# A minibinder against 7,8-dihydroneopterin aldolase

The binder covers a patch of 7,8-dihydroneopterin aldolase, from unclassified Betaproteobacteria, where a β-strand runs beside a helix and nearby loops. This surface mixes aliphatic and aromatic side chains with polar and charged ones, and the 75-residue binder meets it with four strands. All structures and outcomes here are computed predictions, with no binding measurements behind them.

Target sequence: MDTIFIRQLRLLAWIGLYRHEKVTPQTIEIDLEIALAGDAVFKTGKVGDTIDYGVVVEHISALLTKERFGLVENLAERIANLILEDFKSPRVKVSVAKLGALREAQRVGVTVERTRE

Starting binder sequence: GLNPEEVLREAERRIDENPERGQIRIPEEKMYLFINVNRNLIQLVLWNEEGELESLGLKYSKEAALERIREVFSQ

Structure prediction before any mutation:
Amino acid sequence: MDTIFIRQLRLLAWIGLYRHEKVTPQTIEIDLEIALAGDAVFKTGKVGDTIDYGVVVEHISALLTKERFGLVENLAERIANLILEDFKSPRVKVSVAKLGALREAQRVGVTVERTRE
Amino acid sequence: GLNPEEVLREAERRIDENPERGQIRIPEEKMYLFINVNRNLIQLVLWNEEGELESLGLKYSKEAALERIREVFSQ
């Protein structure tokens, strides 16, 4: 299954369960692999036959201000569902990481994979 | 808080100083303007003291970001 990918997308998010995390944003890192519904774009070259990754990023950025998330797991699940629903993708893999959660690790996060019913 | 021209000047300065820096915060009128710079991508978010967020959009140049900020703070 062919995919569009976005790697190391860094966005500002208000994420966490503690009061400090609710008032102080963090930079998070997002990785996406978004399955295409078909392979027509490889023959036609038409934008309508693929997924516009710029629009994906804009939708995710908007989500981060419209909803609040306590856990990276909740955000990853929500991003996956957004992509399946809004971009008609049959399958998506989403990683969301905090960049300073552990001193010894550059990234700590979750990866989810979801399929459209 | 800061008048519109001071907000723009501060935003430009902070974007210029470290275009790959993550979060930049500018206090204004019981709210904060957060500017997240990652390479050429500039994310603009307003946060008020009541915890409400408003995205001002994603911009792909300093000039576009400053234009958006001027739009918001000149109203």

Each design adds its mutations to the best design so far and is compared with it.

## Binder strands 1 to 3

With tryptophan in place of Asn38, on binder strand 2, predicted affinity rises. Asparagine rests against target Arg10; tryptophan keeps that contact and adds a hydrogen bond to the backbone of target Gln8. The indole probably suits this spot because it offers both a broad face for arginine and an NH donor. The mutation is carried forward.

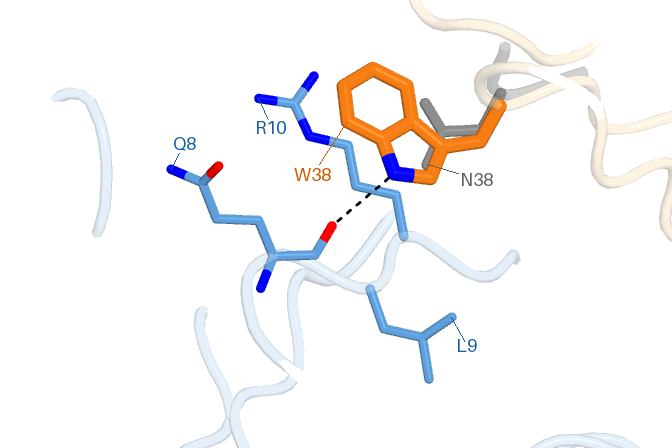
Tryptophan in place of Asn38 near target Gln8, Leu9 and Arg10, with the old side chain gray, the new one orange and target residues blue. Throughout, dashed lines are the polar contacts of just the one model drawn; some don't hold up in repeat predictions, and the text doesn't count them.

Tyrosine in place of Val45, on strand 3, is predicted to be very harmful. Valine sits against target Trp14 and Thr65, whereas the tyrosine design cannot be placed reliably on the target. The space may be too tight for a large ring, and Val45 stays.

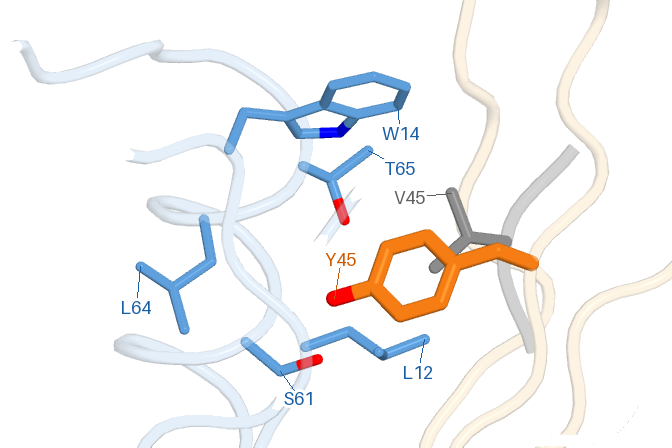
Tyrosine in place of Val45, with target Leu12, Trp14, Ser61, Leu64 and Thr65.

Tyrosine in place of Arg25, on strand 1, leaves computed binding about level. Neither side chain has a lasting contact with the target. A backbone hydrogen bond appears between binder Glu20 and target Thr27 without evident benefit, so Arg25 is retained.

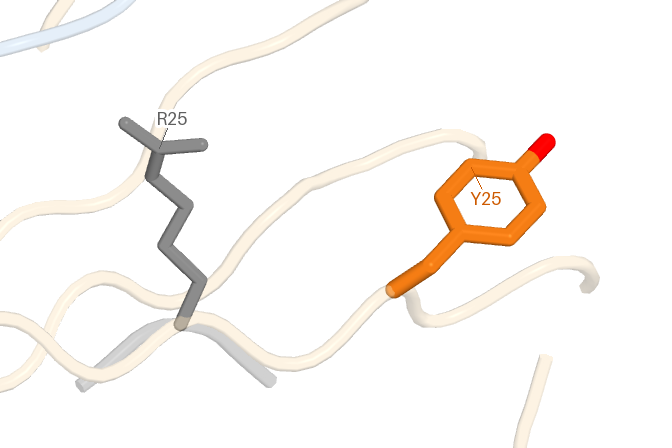
Tyrosine in place of Arg25, with the old binder laid onto the new pose.

## Strand 4 and the target helix

The design with valine in place of Leu58 is predicted to bind better. Leucine lies against target Val57, Glu58 and Ser61. Valine keeps only the Val57 contact, but binder Leu41 now reaches target Leu11. A shorter hydrophobic side chain may let the neighboring strand settle closer. This becomes the best design so far.

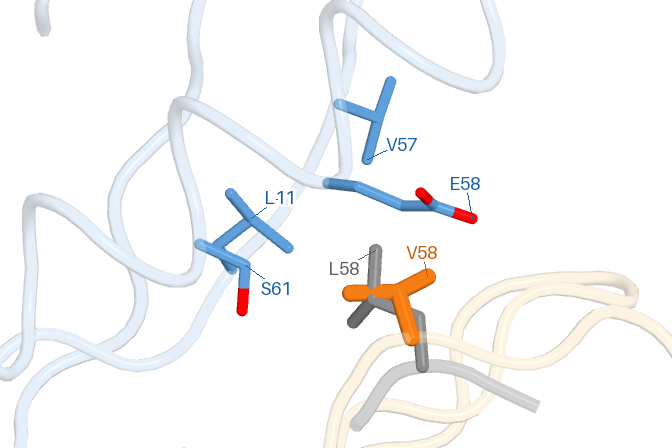
Valine in place of Leu58, with target Leu11, Val57, Glu58 and Ser61.

With lysine in place of Leu53, computed binding goes down. Leucine nestles among target Trp14, Thr65 and Arg68. Lysine still touches Trp14 and Thr65 and hydrogen-bonds to the Thr65 backbone, but it loses Arg68, while binder Val45 parts from Thr65. A positive charge is plausibly a poor neighbor for the arginine, and Leu53 is kept.

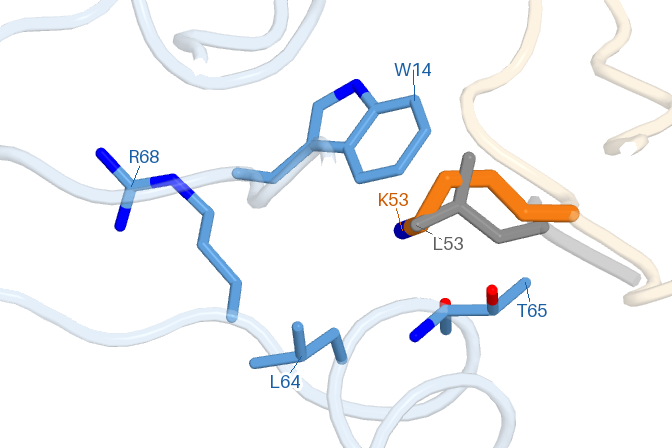
Lysine in place of Leu53, with target Trp14, Leu64, Thr65 and Arg68.

Phenylalanine in place of Leu53 scores far below the best design so far. Leucine's fit against target Trp14, Thr65 and Arg68 gives way to an uncertain binding arrangement. Hydrophobicity alone seems insufficient here, perhaps because a rigid ring cannot fill the space as a branched chain does. Leucine remains.

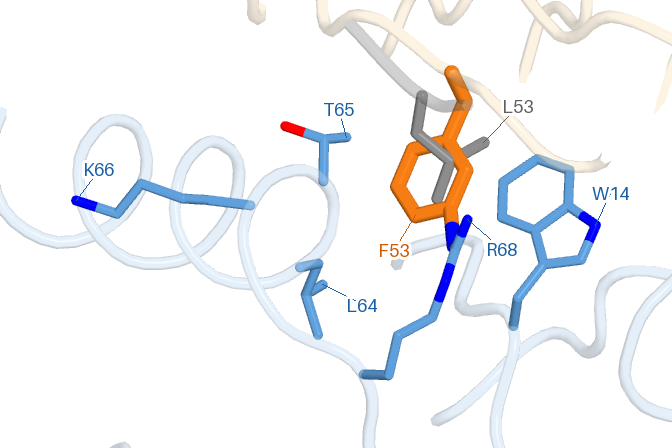
Phenylalanine in place of Leu53, with target Trp14, Thr65 and Arg68 among the residues shown.

## Strand 2 and the loop after it

Lysine in place of Arg39 is predicted to be harmless, though no help. This loop arginine only grazes target Gln8, and lysine finds no regular partner, so there seems little to gain or lose. The mutation is not adopted.

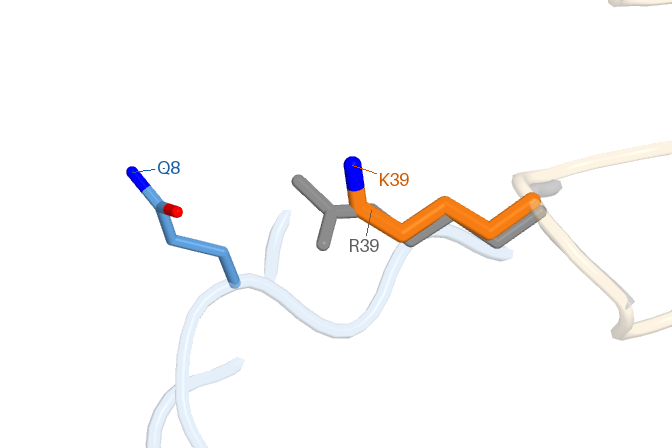
Lysine in place of Arg39, beside target Gln8.

Predicted affinity falls with asparagine in place of Phe34. The phenyl ring lies against target Trp14 and Pro25, whereas asparagine merely brushes these and Leu12. Tryptophan and proline both make good partners for an aromatic ring, and a small polar amide probably leaves them poorly covered. Phe34 stays.

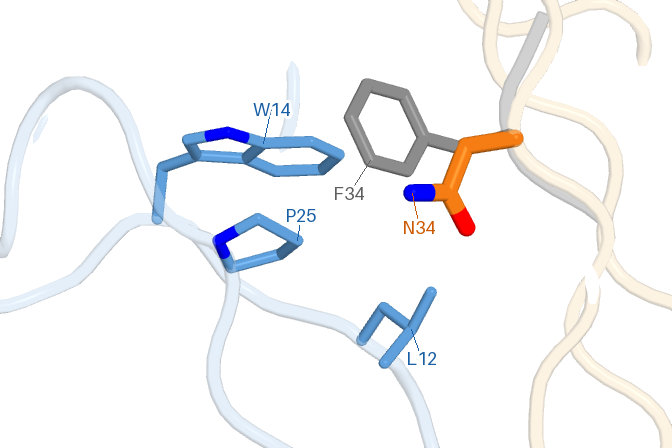
Asparagine in place of Phe34, with target Leu12, Trp14 and Pro25.

The design with leucine in place of Phe34 is also predicted to bind worse. Leucine holds on to target Trp14 but loses Pro25. Together, the two replacements suggest that this position needs the ring's reach as well as its nonpolar character, and phenylalanine is again kept.

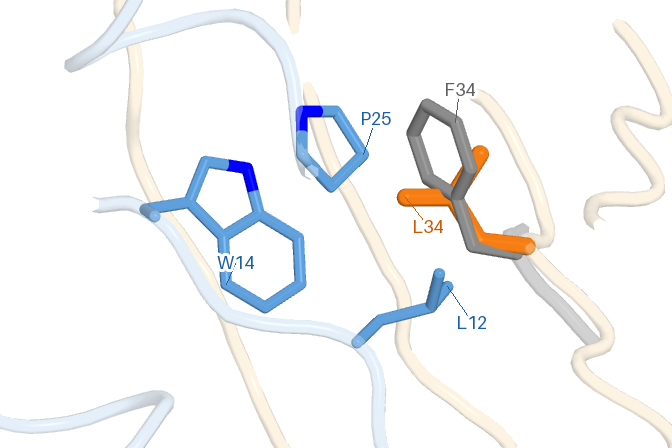
Leucine in place of Phe34, with target Leu12, Trp14 and Pro25.

## Strand 4 and the margins of the interface

Glutamine in place of Glu54 makes little difference to predicted affinity. Both side chains only skim target Thr65, which suggests that the charge here matters little to the interface. Glu54 is retained.

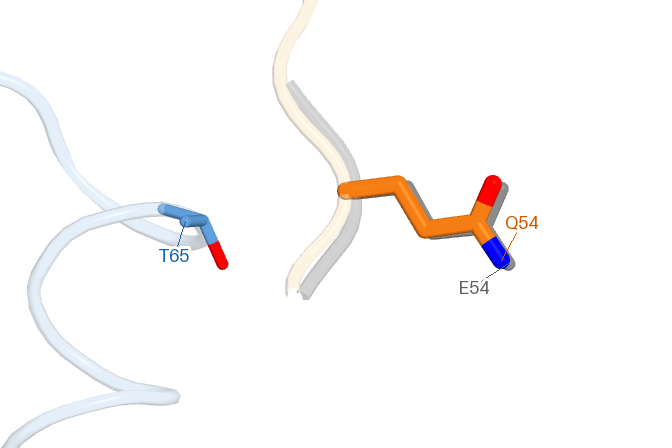
Glutamine in place of Glu54, beside target Thr65.

With lysine in place of Ser55, computed binding goes down sharply. Serine sits directly against Thr65 on the target helix, and the lysine design yields no dependable model of the complex. A long, charged chain probably lacks room where serine fits. The mutation is dropped.

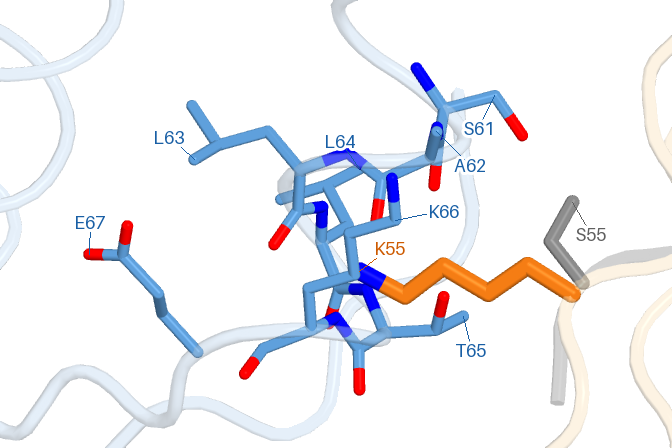
Lysine in place of Ser55, laid onto the earlier design's pose, with target Ser61 through Glu67.

Aspartate in place of Tyr32, on strand 2, is predicted to be helpful. Neither residue makes sustained contact with the target, although a backbone hydrogen bond forms elsewhere, between binder Val58 and target Glu58. The local contacts do not explain the gain. Asp32 joins Trp38 and Val58 in the best design so far.

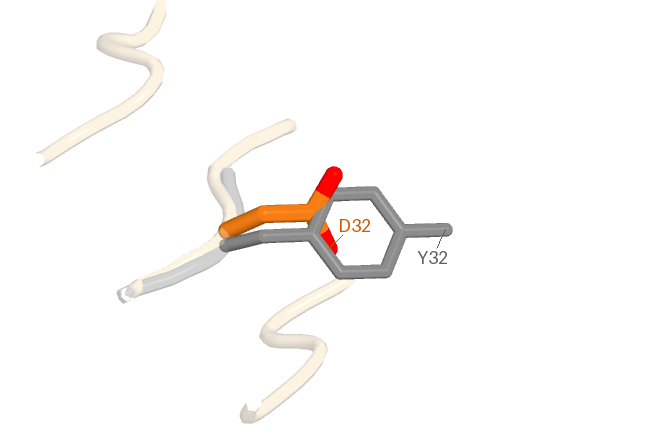
Aspartate in place of Tyr32, with no target residue near enough to draw.

Lysine in place of Val58 gives a design predicted to bind far worse. Valine touches target Val57 and has the backbone hydrogen bond to target Glu58; with lysine, the binder has no trustworthy placement. Although lysine could in principle pair with that glutamate, the position seems to prefer something compact and nonpolar. Val58 stays.

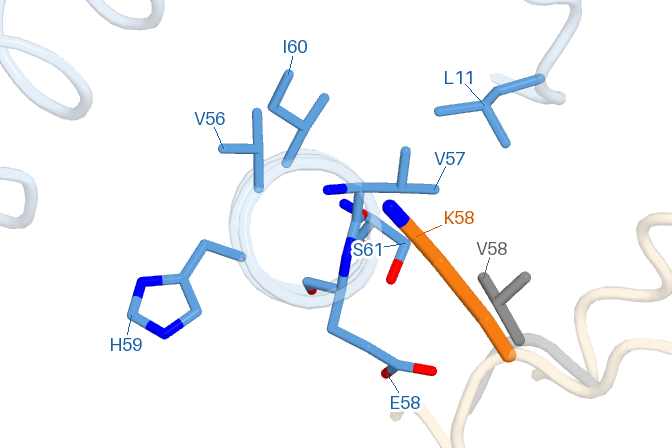
Lysine in place of Val58, laid onto the earlier design's pose, with target Leu11 and Val56 through Ser61.

## Around target Trp14, Arg10 and the helix

With glycine in place of Met31 and leucine in place of Trp47, predicted affinity rises. Loop position 31 has no stable target contact before or after. On strand 3, Trp47 touches target Trp14 and Val23, while leucine touches only Val23. Elsewhere, binder Gln23 gains contact with target Leu12, and binder Gly51 gains a backbone hydrogen bond to target Arg68. Binder Arg21 leaves Leu12 and comes near the like-charged target Arg10, and binder Val58 loses its backbone hydrogen bond. The binder seems to reseat itself, but neither mutation can be credited alone. Both are carried forward.

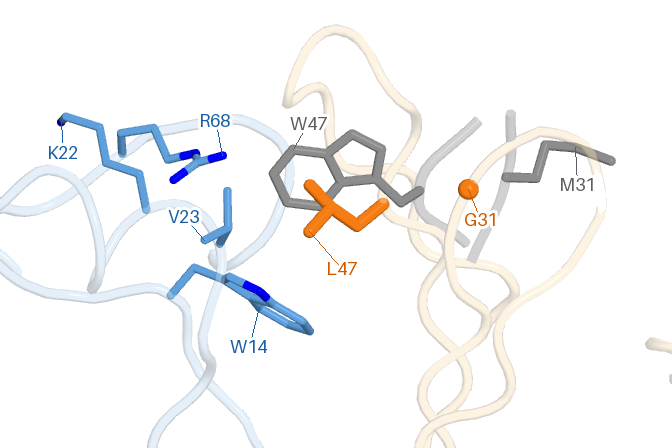
Leucine in place of Trp47 and glycine in place of Met31, with target Trp14, Lys22, Val23 and Arg68.

Asparagine in place of Trp38, a return to the starting residue, is predicted to be harmful. The hydrogen bond to the target Gln8 backbone disappears, contact with target Arg10 becomes faint, and binder Leu41 loses target Leu11. This agrees with the earlier comparison and suggests that tryptophan anchors this end of the interface. Trp38 is kept.

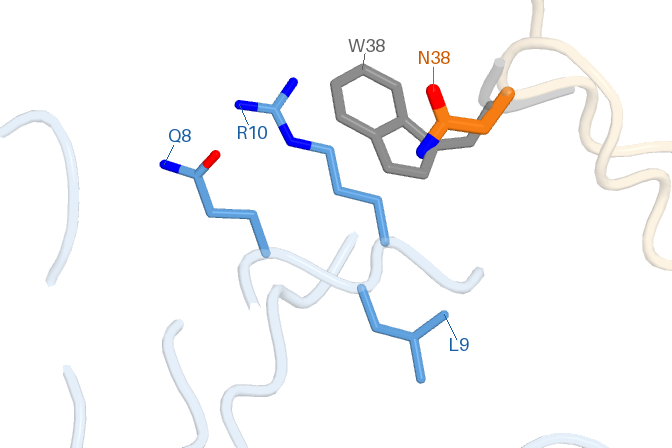
Asparagine in place of Trp38, with target Gln8, Leu9 and Arg10.

Tyrosine in place of Leu53 scores far below the best design so far. It keeps contact with target Trp14 and Arg68 and hydrogen-bonds to the target Val23 backbone, but loses Thr65. Binder Gln43 gains a hydrogen bond to target Ser61, while binder Phe34, Val45 and Leu47 separate from target Trp14, Thr65 and Val23, respectively. The ring appears to pry apart a hydrophobic cluster, at a cost the new hydrogen bonds do not repay. Leu53 stays.

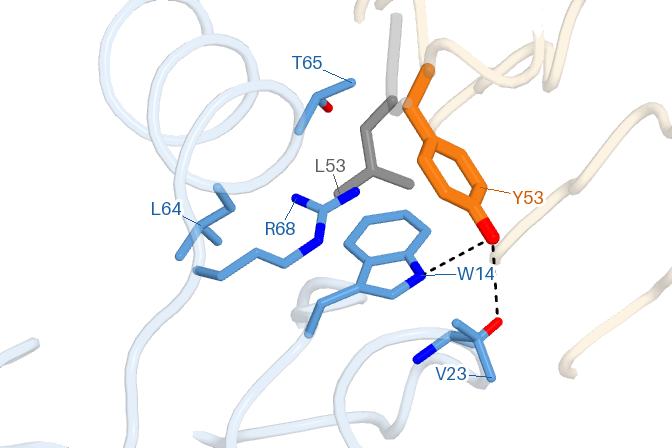
Tyrosine in place of Leu53, with target Trp14, Val23, Leu64, Thr65 and Arg68.

When lysine in place of Leu53 is tried in this newer background, predicted affinity falls steeply. As before, lysine touches target Trp14 and Thr65 and trades the Arg68 contact for a hydrogen bond to the Thr65 backbone, and binder Val45 loses Thr65. This time, backbone hydrogen bonds linking binder Gly51 to Arg68 and binder Ser55 to Thr65 also vanish, which may explain the larger penalty. Leucine is retained.

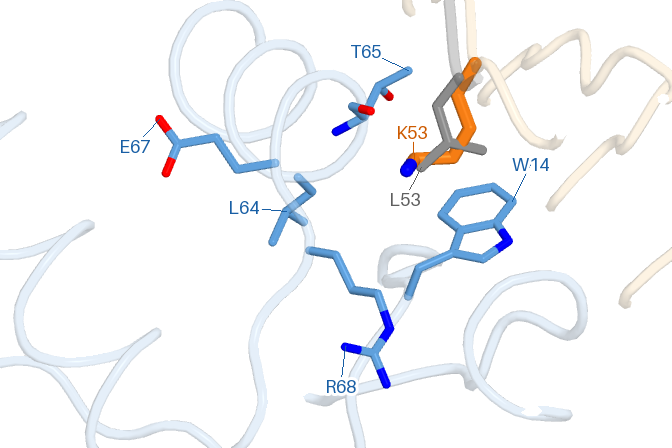
Lysine in place of Leu53, with target Trp14, Leu64, Thr65, Glu67 and Arg68.

Aspartate in place of Glu54 leaves computed binding essentially unchanged. The shorter acid, like glutamate, has only glancing contact with target Thr65, so length seems to matter as little as charge. Glu54 remains.

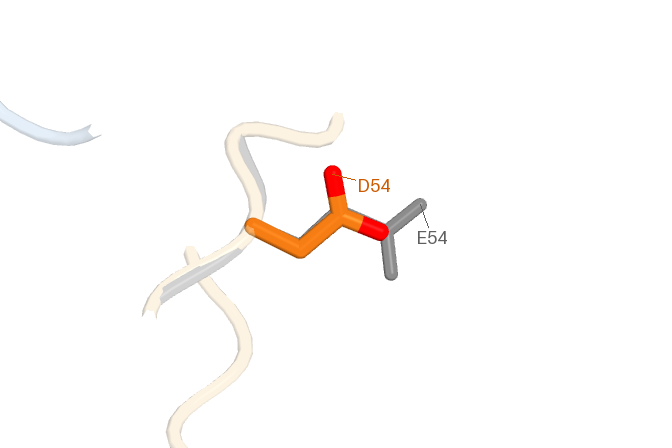
Aspartate in place of Glu54, with no target residue near enough to draw.

The design with aspartate in place of Arg21 and histidine in place of Val58 is predicted to bind much worse. Beforehand, Arg21 sits near target Arg10, and Val58 lightly touches target Val57, Glu58 and Ser61; afterward, the complex is too uncertain to assign contacts. Aspartate might be expected to relieve charge repulsion, while histidine may crowd the helix, but their effects cannot be separated. Neither is adopted.

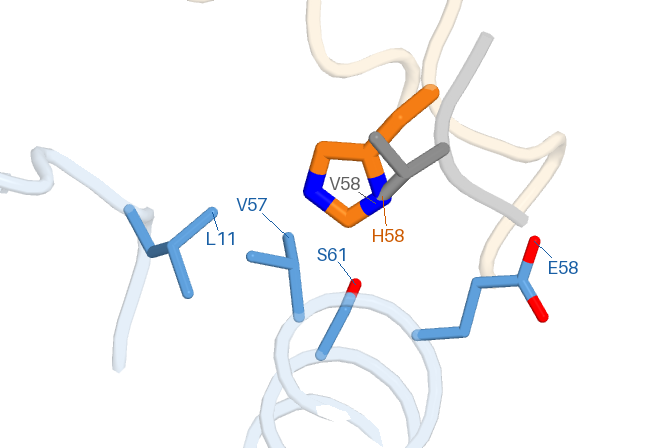
Histidine in place of Val58, with target Leu11, Val57, Glu58 and Ser61.

## The whole interface

The best design overall carries Gly31, Asp32, Trp38, Leu47 and Val58. It is predicted to bind far better than the start, and its interface is modelled with confidence.

Final binder sequence: GLNPEEVLREAERRIDENPERGQIRIPEEKGDLFINVWRNLIQLVLLNEEGELESLGVKYSKEAALERIREVFSQ

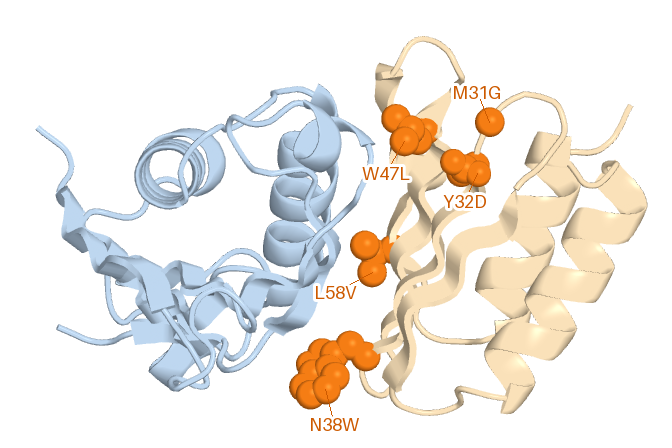
The whole final complex, with the target pale blue, the binder pale orange and side chains that differ from the start as orange spheres.

Along the target strand, the predictions favor tryptophan at binder position 38, where it covers target Arg10 and hydrogen-bonds to the Gln8 backbone. Nearby, binder Leu41 and Gln43 contact target Leu11. The binder amides Gln23, Asn36 and Gln43 lie against target Leu12 and hydrogen-bond, respectively, to target Thr27 and the backbones of Arg10 and Leu12. These supporting residues are not varied, so their alternatives are untested.

Around target Trp14, the predictions favor closely fitted nonpolar side chains on the binder: phenylalanine at 34 to reach target Pro25, compact valine at 45, and leucine at 53 among target Trp14, Thr65 and Arg68. Binder Leu47 meets target Val23, though it is supported only together with Gly31. Facing the helix, small residues are preferred, with serine at 55 and valine at 58. Aspartate is favored at 32 for unclear reasons, and positions 25, 39 and 54 tolerate the replacements tried.

The predictions argue against aromatic rings at binder positions 45 and 53, lysine at 53, 55 or 58, and smaller side chains at 34 and 38. They favor an added hydrogen bond only where the surrounding hydrophobic packing survives.